# Mutating a minibinder against a Bacteroidota ester cyclase

The target is an ester cyclase from Bacteroidota.

Target sequence: MPNLEQTLVYKWLNEVWNKGNIDIAESLMHENATRHGLGDIDSNLPGPEGFRTFYANFKKDFTNIDIQMEDAIKEDGIEAVRCTVHALHIPTNKEVNFSGICWAKCEHGKIKEAWNSFDFLKMYQQIGLLKLSESV

Starting binder sequence: GLTVEVIINNLSESEIGLELLALLQILKNGISADNVKFRVDDEDIKPETKKTFNKYIKSAKKKYKDPEVQKLLSSLDEVFKRQIQ

This is the structural model for those sequences.
């Protein structure tokens, strides 16, 4: 069976987020790679340069980041990794735990385009900055 | 009816972007933007927070081209402007 650790997306998530090795981005991501679903609407520069901006901004608010990769599929240069993110939200000192999927097109051993679907609603509910309530 | 309360004090730029994604998720599930309440917890809202939110809504309209998402963003923009004067 193809295993989780053999996917490029696993290596990306583990090296960049768990180990903090952002410098590997140039070797794992195409220079013009695009990304979706991470809320970096204002600065959507492609490639490692754009990702470094998102990465730096996210780490201003979150520390102790630990991504547990749960499962993966891989076929014809497409990879999908299901994972759970654990972190500490610095401004509120609250722990977060939320899941998501990263779906990526990979070419020549590098990520060319990624679609991220993470449960940021759960994240903000855990932090206490977003609340759902039944009215009336 | 479900009400969505959002506390917006002292949000960084990255947090506003992620929170917008969370709000869009809620609205796509059928909750009306009129049921979204923006709150400022324990402080007066900062002018830079208003400016940043308005900038992100404008940028999101440029990025997300789905007409349904465009309508949701416009509705959210109107609610924000009405509540956050």
């Amino acid at each position: 069976m193809p295993n989780l650790e053999q996917t490029l997306v696993y290596k990306w998530l583990n090296e960049v987020w768990n180990k903090g090795n952002i410098d590997i981005a140039e070797s794992l991501m195409h220079e013009n790679a695009t990304r979706h679903g991470l809320g970096d609407i204002d600065s959507n520069l492609p490639g490692p340069e754009g990702f470094r901006t998102f990465y730096a901004n996210f780490k201003k608010d979150f520390t102790n980041i630990d991504i547990q990769m749960e499962d993966a599929i891989k076929e014809d240069g497409i990879e999908a990794v299901r994972c759970t993110v654990h972190a500490l939200h610095i401004p509120t000192n609250k722990e977060v735990n939320f899941s998501g999927i990263c779906w990526a097109k990979c070419e020549h051993g590098k990520i060319k385009e990624a679609w991220n679907s993470f449960d940021f609603l759960k994240m903000y509910q855990q932090i206490g900055l977003l609340k759902l309530s039944e009215s009336v | 009816g479900l009400t969505v309360e959002v506390i917006i004090n002292n949000l960084s730029e990255s947090e506003i972007g992620l929170e917008l994604l969370a709000l869009l998720q809620i609205l796509k599930n059928g909750i009306s933007a009129d049921n979204v309440k923006f709150r400022v917890d324990d402080e007066d809202i900062k002018p830079e927070t208003k400016k940043t939110f308005n900038k992100y809504i404008k940028s999101a309209k440029k990025k997300y081209k789905d007409p349904e998402v465009q309508k949701l963003l416009s509705s959210l923009d109107e609610v924000f402007k009405r509540q956050i004067q």

All structures and binding effects described here are computed, and none has been measured.

## Round 1: V4W+A60T

The starting design is the first parent. Its V4, in the first strand, packs against target L130 and L132, while A60, in helix 2, rests on target I41. Mutating both gives a large predicted loss. The model finds no reliable pose, so there are no new contacts to read. Tryptophan may crowd the paired strands, or branched threonine may disturb the helix.

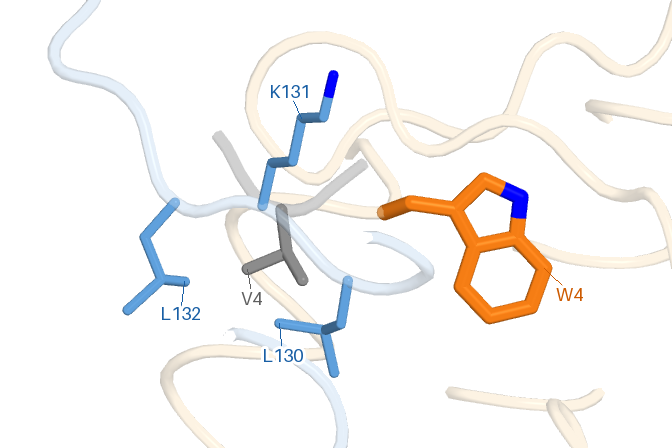
V4W, overlaid on the parent's pose near target L130, K131 and L132, with the old side chain gray, the new one orange and target residues blue. Dashes in these pictures mark polar contacts in a single prediction; the text goes by what most predictions agree on, which may be fewer bonds.

## Round 2: A22F+A60W

Two binder alanines become aromatic: A22 in helix 1, which touches target L121, and A60, against target I41. The variant is far less likely to bind, by the model, and its placement is uncertain. Either alanine may occupy a space too tight for a ring.

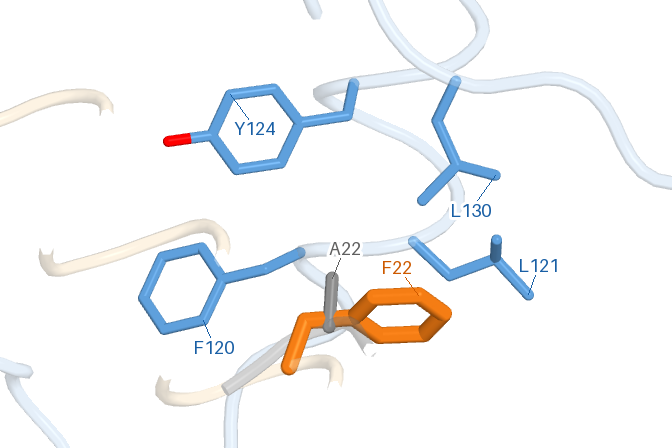
A22F among target F120, L121, Y124 and L130.

## Round 3: L2F+E15D

Binder L2, in the first strand, lies against target E134. E15, in helix 1, hydrogen-bonds to target H89 and, through a backbone bond, Y124, but sits against the like-charged D61. The pair is predicted to be harmless, with no gain to carry forward. F2 still meets E134, and D15 keeps both hydrogen-bond partners and the unfavorable charge pairing. Binder V6 loses target L130, but the chemistry is largely conserved.

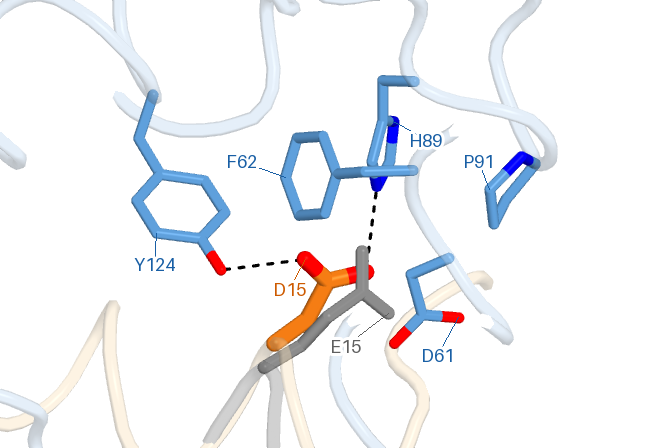
E15D with target D61, H89, P91 and Y124.

## Round 4: E5Y+E15D

Binder E5 pairs with target K131 backbone to backbone. Its mutation accompanies the same shortening of E15, beside target D61, H89 and Y124. Predicted binding is essentially unchanged, and the parent stays. Y5 keeps the strand pairing and adds packing on target S133, D15 behaves much as before, and V6 again loses its contact. A backbone bond needs no particular side chain, which may explain the tolerance.

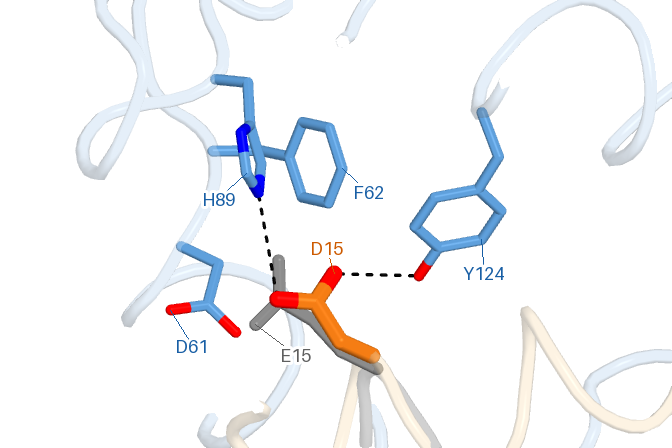
E15D near target D61, F62, H89 and Y124.

## Round 5: E15W+L21Y

Aromatics replace binder E15, the acid beside target D61, and L21, which lies in helix 1 against target G37, L38, G39 and F120. The model shows neither gain nor loss, so neither is kept. W15 hydrogen-bonds to D61 and packs on it and on target Y124 and L129, but gives up the H89 bond. Y21 loses L38. Relief of charge repulsion may be offset by these lost contacts.

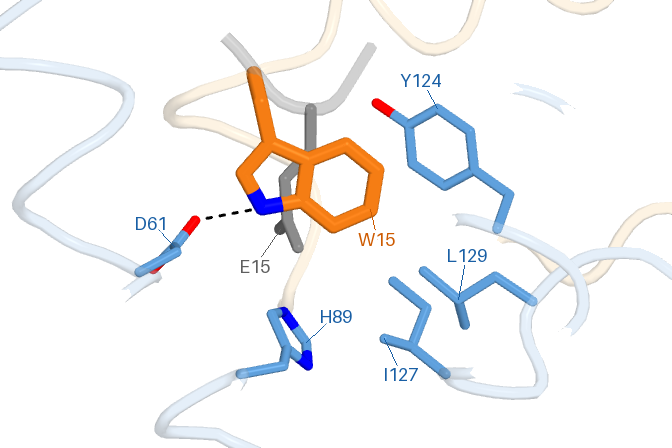
W15 from the E15W mutation, with target D61, H89, Y124 and L129.

## Round 6: V4I+E5D

Both mutations are conservative changes to the binder strand, where V4 touches target L130 and L132 and E5 pairs with target K131. They are predicted to be harmful. I4 and D5 keep all those contacts, and the small shifts in helix 2 offer no clear explanation. Aspartate is a poor strand former and might weaken the pairing, though isoleucine could also contribute.

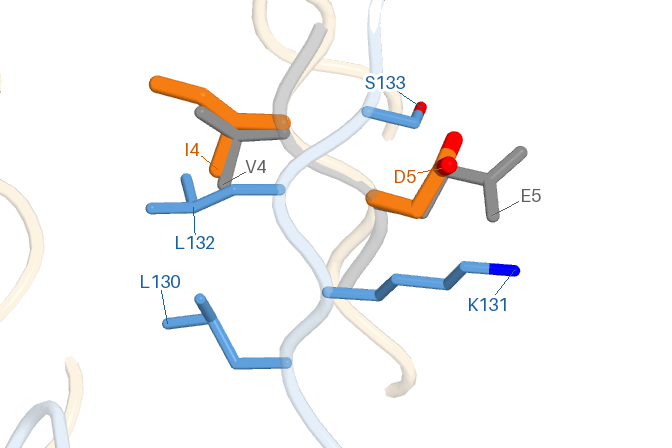
V4I and E5D alongside target L130 through S133.

## Round 7: L18D+A22Y

Binder L18, in helix 1, sits in a hydrophobic pocket of target L38, F58, F120 and Y124. A22, one turn along, touches target L121. A large predicted loss follows, with no dependable pose. Burying an aspartate among nonpolar groups is probably costly, and tyrosine at 22 may crowd the site as phenylalanine might have.

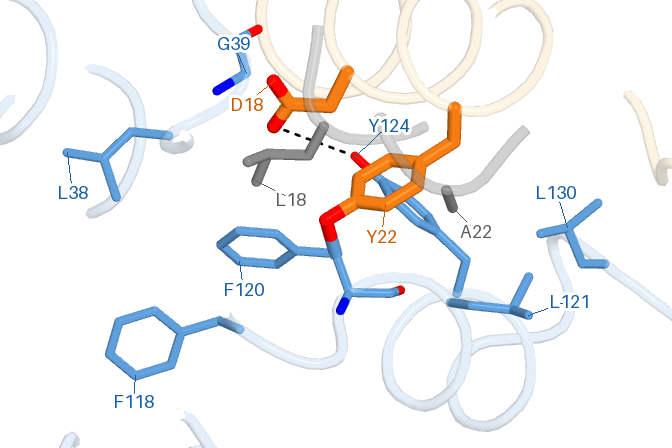
L18D and A22Y near target L38, F120, L121 and Y124.

## Round 8: G17W+Y64L

Binder G17, in helix 1, only grazes target G39, and Y64, in a loop, packs on target I41. This variant is less likely to bind, by the model. W17 reaches target F54 and N57, but L64 holds no consistent contact, and binder L18 loses target L38 and F58. Despite new contacts farther along helix 1, the tryptophan may be levering L18 out of its pocket.

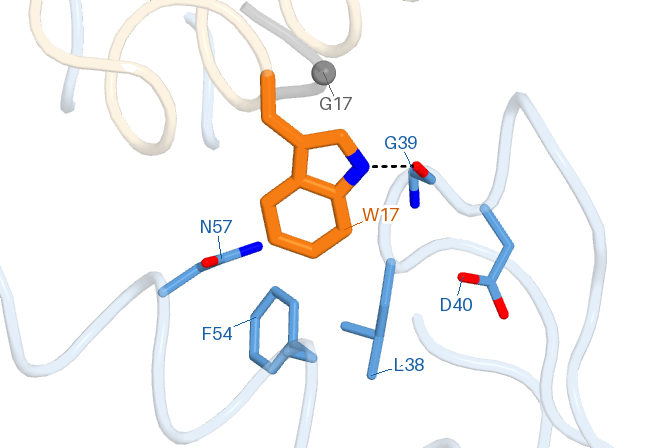
G17W beside target G39, F54 and N57.

## Round 9: G1T+L21S

G1, the binder's first residue, forms backbone hydrogen bonds with target S135. L21 covers target G37 through G39 and F120. Changing both is predicted to be harmless, though no improvement on the parent. T1 keeps the bonds, while S21 merely brushes target G39 and I41. Binder L20 now meets I41 and A22 moves from target L121 to F120, so neighbors may compensate for the missing leucine.

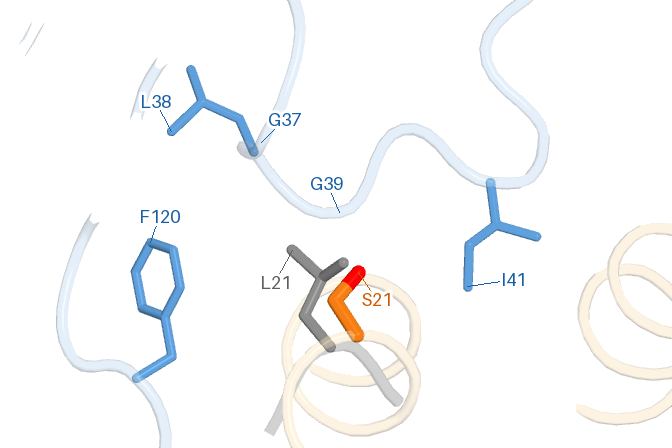
L21S with target G37, L38, G39, I41 and F120.

## Round 10: L18M+A22H

Methionine replaces binder L18 in the pocket of target L38, F58, F120 and Y124, and histidine replaces A22 against target L121. The pair is predicted to be very harmful, and the model cannot place the binder with confidence. Methionine is a fairly mild substitute for leucine, so suspicion falls on 22, where each ring tried has accompanied a large predicted loss, though never as the sole mutation.

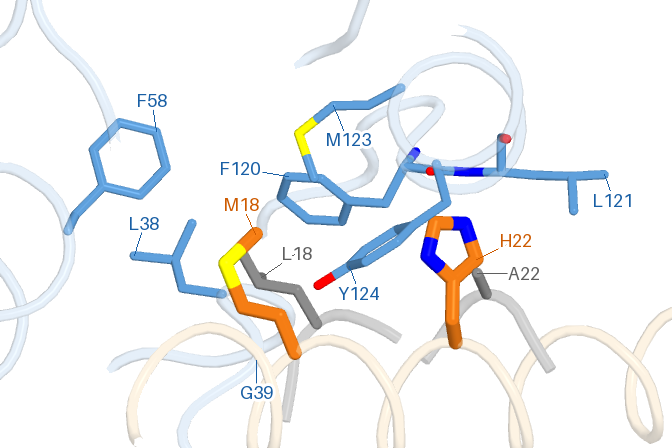
L18M and A22H among target L38, F58, F120, L121 and Y124.

## Round 11: E15D+L20K

Binder E15, the partner of target H89 and Y124, is shortened, and L20, in light contact with target I41 from helix 1, becomes lysine. The result is a predicted loss. K20 finds no stable partner, D15 lacks the H89 bond, and binder V4 and L18 lose target L130 and L38, respectively. Since E15D was tolerated in other pairings, lysine is the likelier cause, perhaps suiting the nonpolar surroundings poorly.

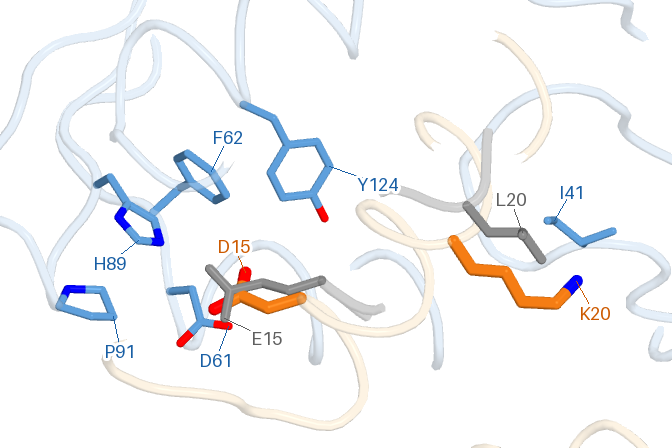
E15D and L20K with target I41, D61, H89 and Y124.

## Round 12: L21R+K55R

Arginine replaces binder L21, over target G37 through G39 and F120, and K55, which packs on target D42 from helix 2 and forms a salt bridge with it. By the model, the variant is less likely to bind. R55 keeps the bridge without the packing. R21 retains only the glycines, and binder L18 and A22 lose target L38 and L121. Since tyrosine and serine were tolerated at 21, charge may matter more than size here.

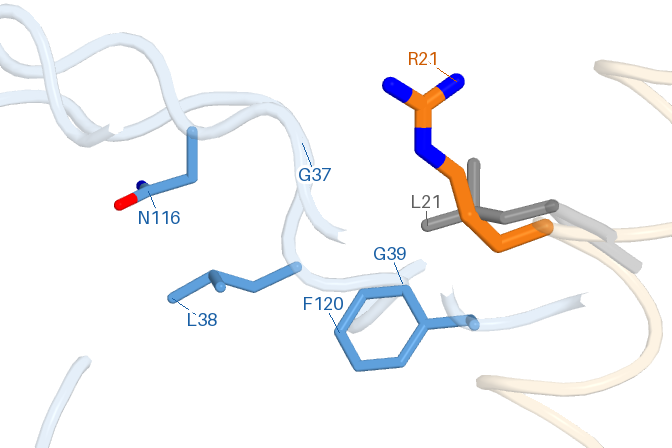
L21R near target G37, L38, G39 and F120.

## Round 13: L18Q+L23A

Binder L18 fills the pocket of target L38, F58, F120 and Y124, whereas L23, also in helix 1, hardly reaches target L130. Their mutation brings a large predicted loss and leaves the pose unresolved. A polar amide probably suits the pocket poorly, although trimming L23 could also weaken the binder's own packing.

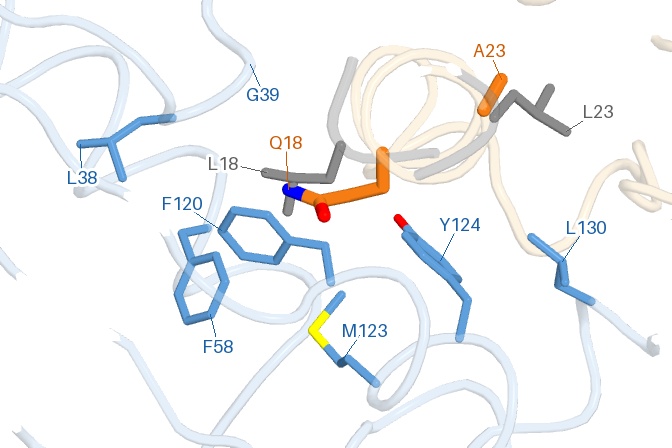
L18Q and L23A, overlaid on the parent's pose near target L38, F58, F120, Y124 and L130.

## Round 14: V6I+L20Y

Binder V6 packs on target L130 from the strand, and L20 skims target I41. Enlarging both makes no appreciable predicted difference, so the parent remains. I6 keeps L130, Y20 packs on I41, and binder Q25 gains hydrogen bonds to the target backbone. Meanwhile binder S14 loses its bond to target D61 and K63 leaves I41, so the changes may cancel.

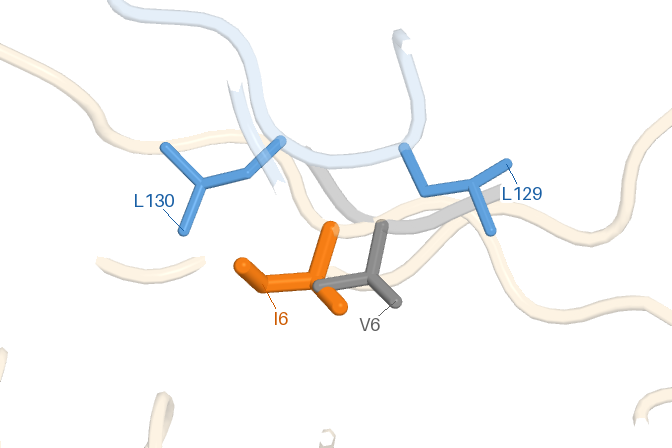
V6I beside target L129 and L130.

## Round 15: V6E+L21I

The binder trades V6, against target L130, for glutamate, and L21, over target G37 through G39 and F120, for isoleucine. The model makes this design much less likely to bind and yields no trustworthy pose. Position 21 has accepted bigger changes, so a charge on the strand's hydrophobic face is the stronger suspect, although isoleucine's branching could also interfere.

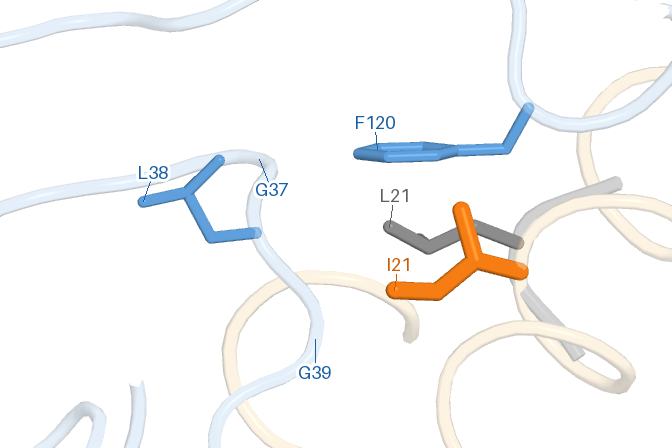
L21I with target G37, L38, G39 and F120.

## Round 16: S14T+A22G

Binder S14, early in helix 1, packs on target N57 and hydrogen-bonds to its backbone and to D61. A22 touches target L121. Together the mutations give a large predicted gain, and this design becomes the parent. T14 exchanges the polar contacts for packing on target F54 and F58. G22 only just meets target F120 and L121, binder Q25 now packs on L121, and L18 loses target Y124. Threonine's methyl may suit the aromatic patch while glycine lets the helix settle closer, but their contributions cannot be separated.

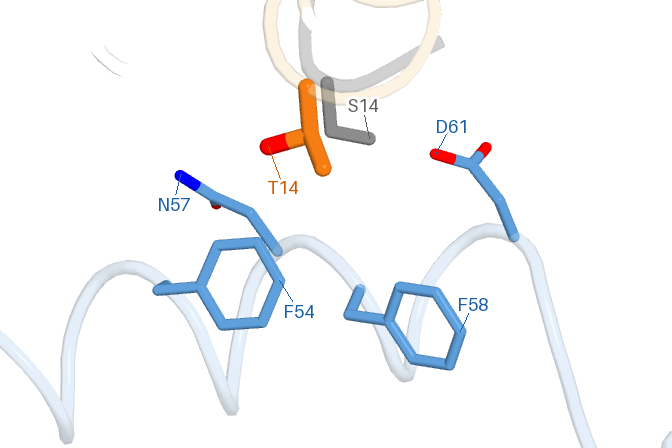
S14T among target F54, N57, F58 and D61.

## Round 17: I26V+Y56H

In the new parent, I26 in helix 1 touches target L121 and L130, and Y56 in helix 2 touches target I41. Shrinking both is predicted to be helpful, and both join T14 and G22 in the parent. V26 keeps only L121, H56 stays on I41, and binder K62 gains a salt bridge to target D42. That bridge or reduced crowding could account for the gain.

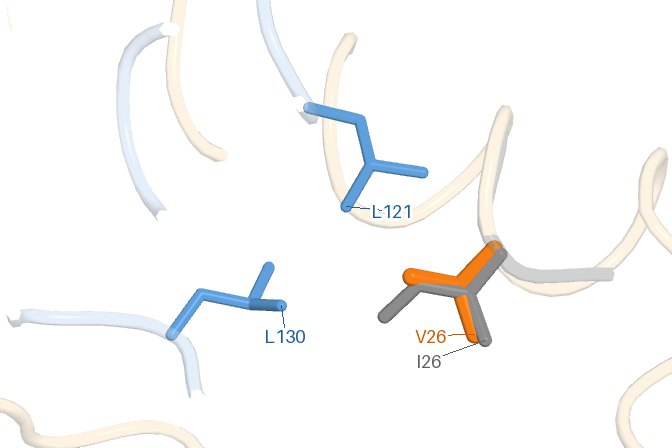
I26V near target L121 and L130.

## Round 18: G1R+E15Q

Binder G1 bonds through its backbone to target S135, and E15 bonds to target H89 and Y124 while lying against D61. The outcome is a large predicted loss. R1 keeps its backbone bonds. Q15 removes the charge repulsion, keeps H89 and adds packing on target F62, but the Y124 bond and binder K62's salt bridge disappear. These changes do not clearly explain so large a drop, particularly as an uncharged residue at 15 was tolerated earlier.

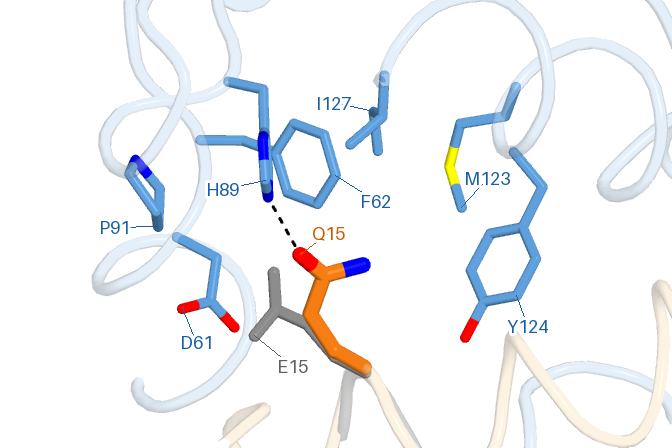
E15Q with target D61, F62, H89 and Y124.

## What the predictions favor on this target

The best design is that of round 17, carrying S14T+A22G+I26V+Y56H. By the model, it is far more likely to bind than the starting design, and its interface is confidently predicted.

Final binder sequence: GLTVEVIINNLSETEIGLELLGLLQVLKNGISADNVKFRVDDEDIKPETKKTFNKHIKSAKKKYKDPEVQKLLSSLDEVFKRQIQ

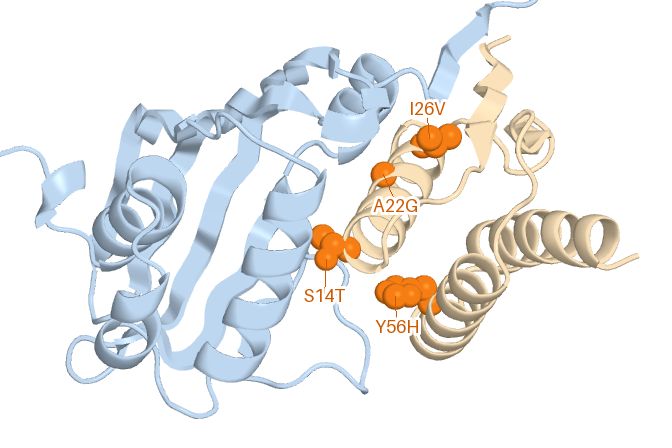
The final complex, with the target pale blue, the binder pale orange and the mutated side chains as orange spheres.

The predictions favor a binder strand whose residues 1, 3, 5 and 7 pair through the backbone with target S135, S133, K131 and L129. Compact hydrophobic side chains at binder 4 and 6 cover target L130 and L132. Tryptophan at 4, aspartate at 5 and glutamate at 6 all appear in predicted losses.

On helix 1, the model favors threonine at 14 against target F54 and F58, and leucine at 18 against target L38, F58, F120 and M123. Every variant replacing L18 fares badly, although each carries a second mutation. Near target L121, small residues are favored: glycine at 22 and valine at 26. Rings at 22, bulk at 17 and positive charge at 20 or 21 look best avoided. Position 15 tolerates some variety, but no variant that changes its glutamate is predicted to be better.

Helix 2 covers target I41 with K55, H56 and S59, and offers K62 to target D42. Overall, the predictions favor preserved strand pairing, a filled hydrophobic pocket and little bulk where helix 1 approaches the target closely.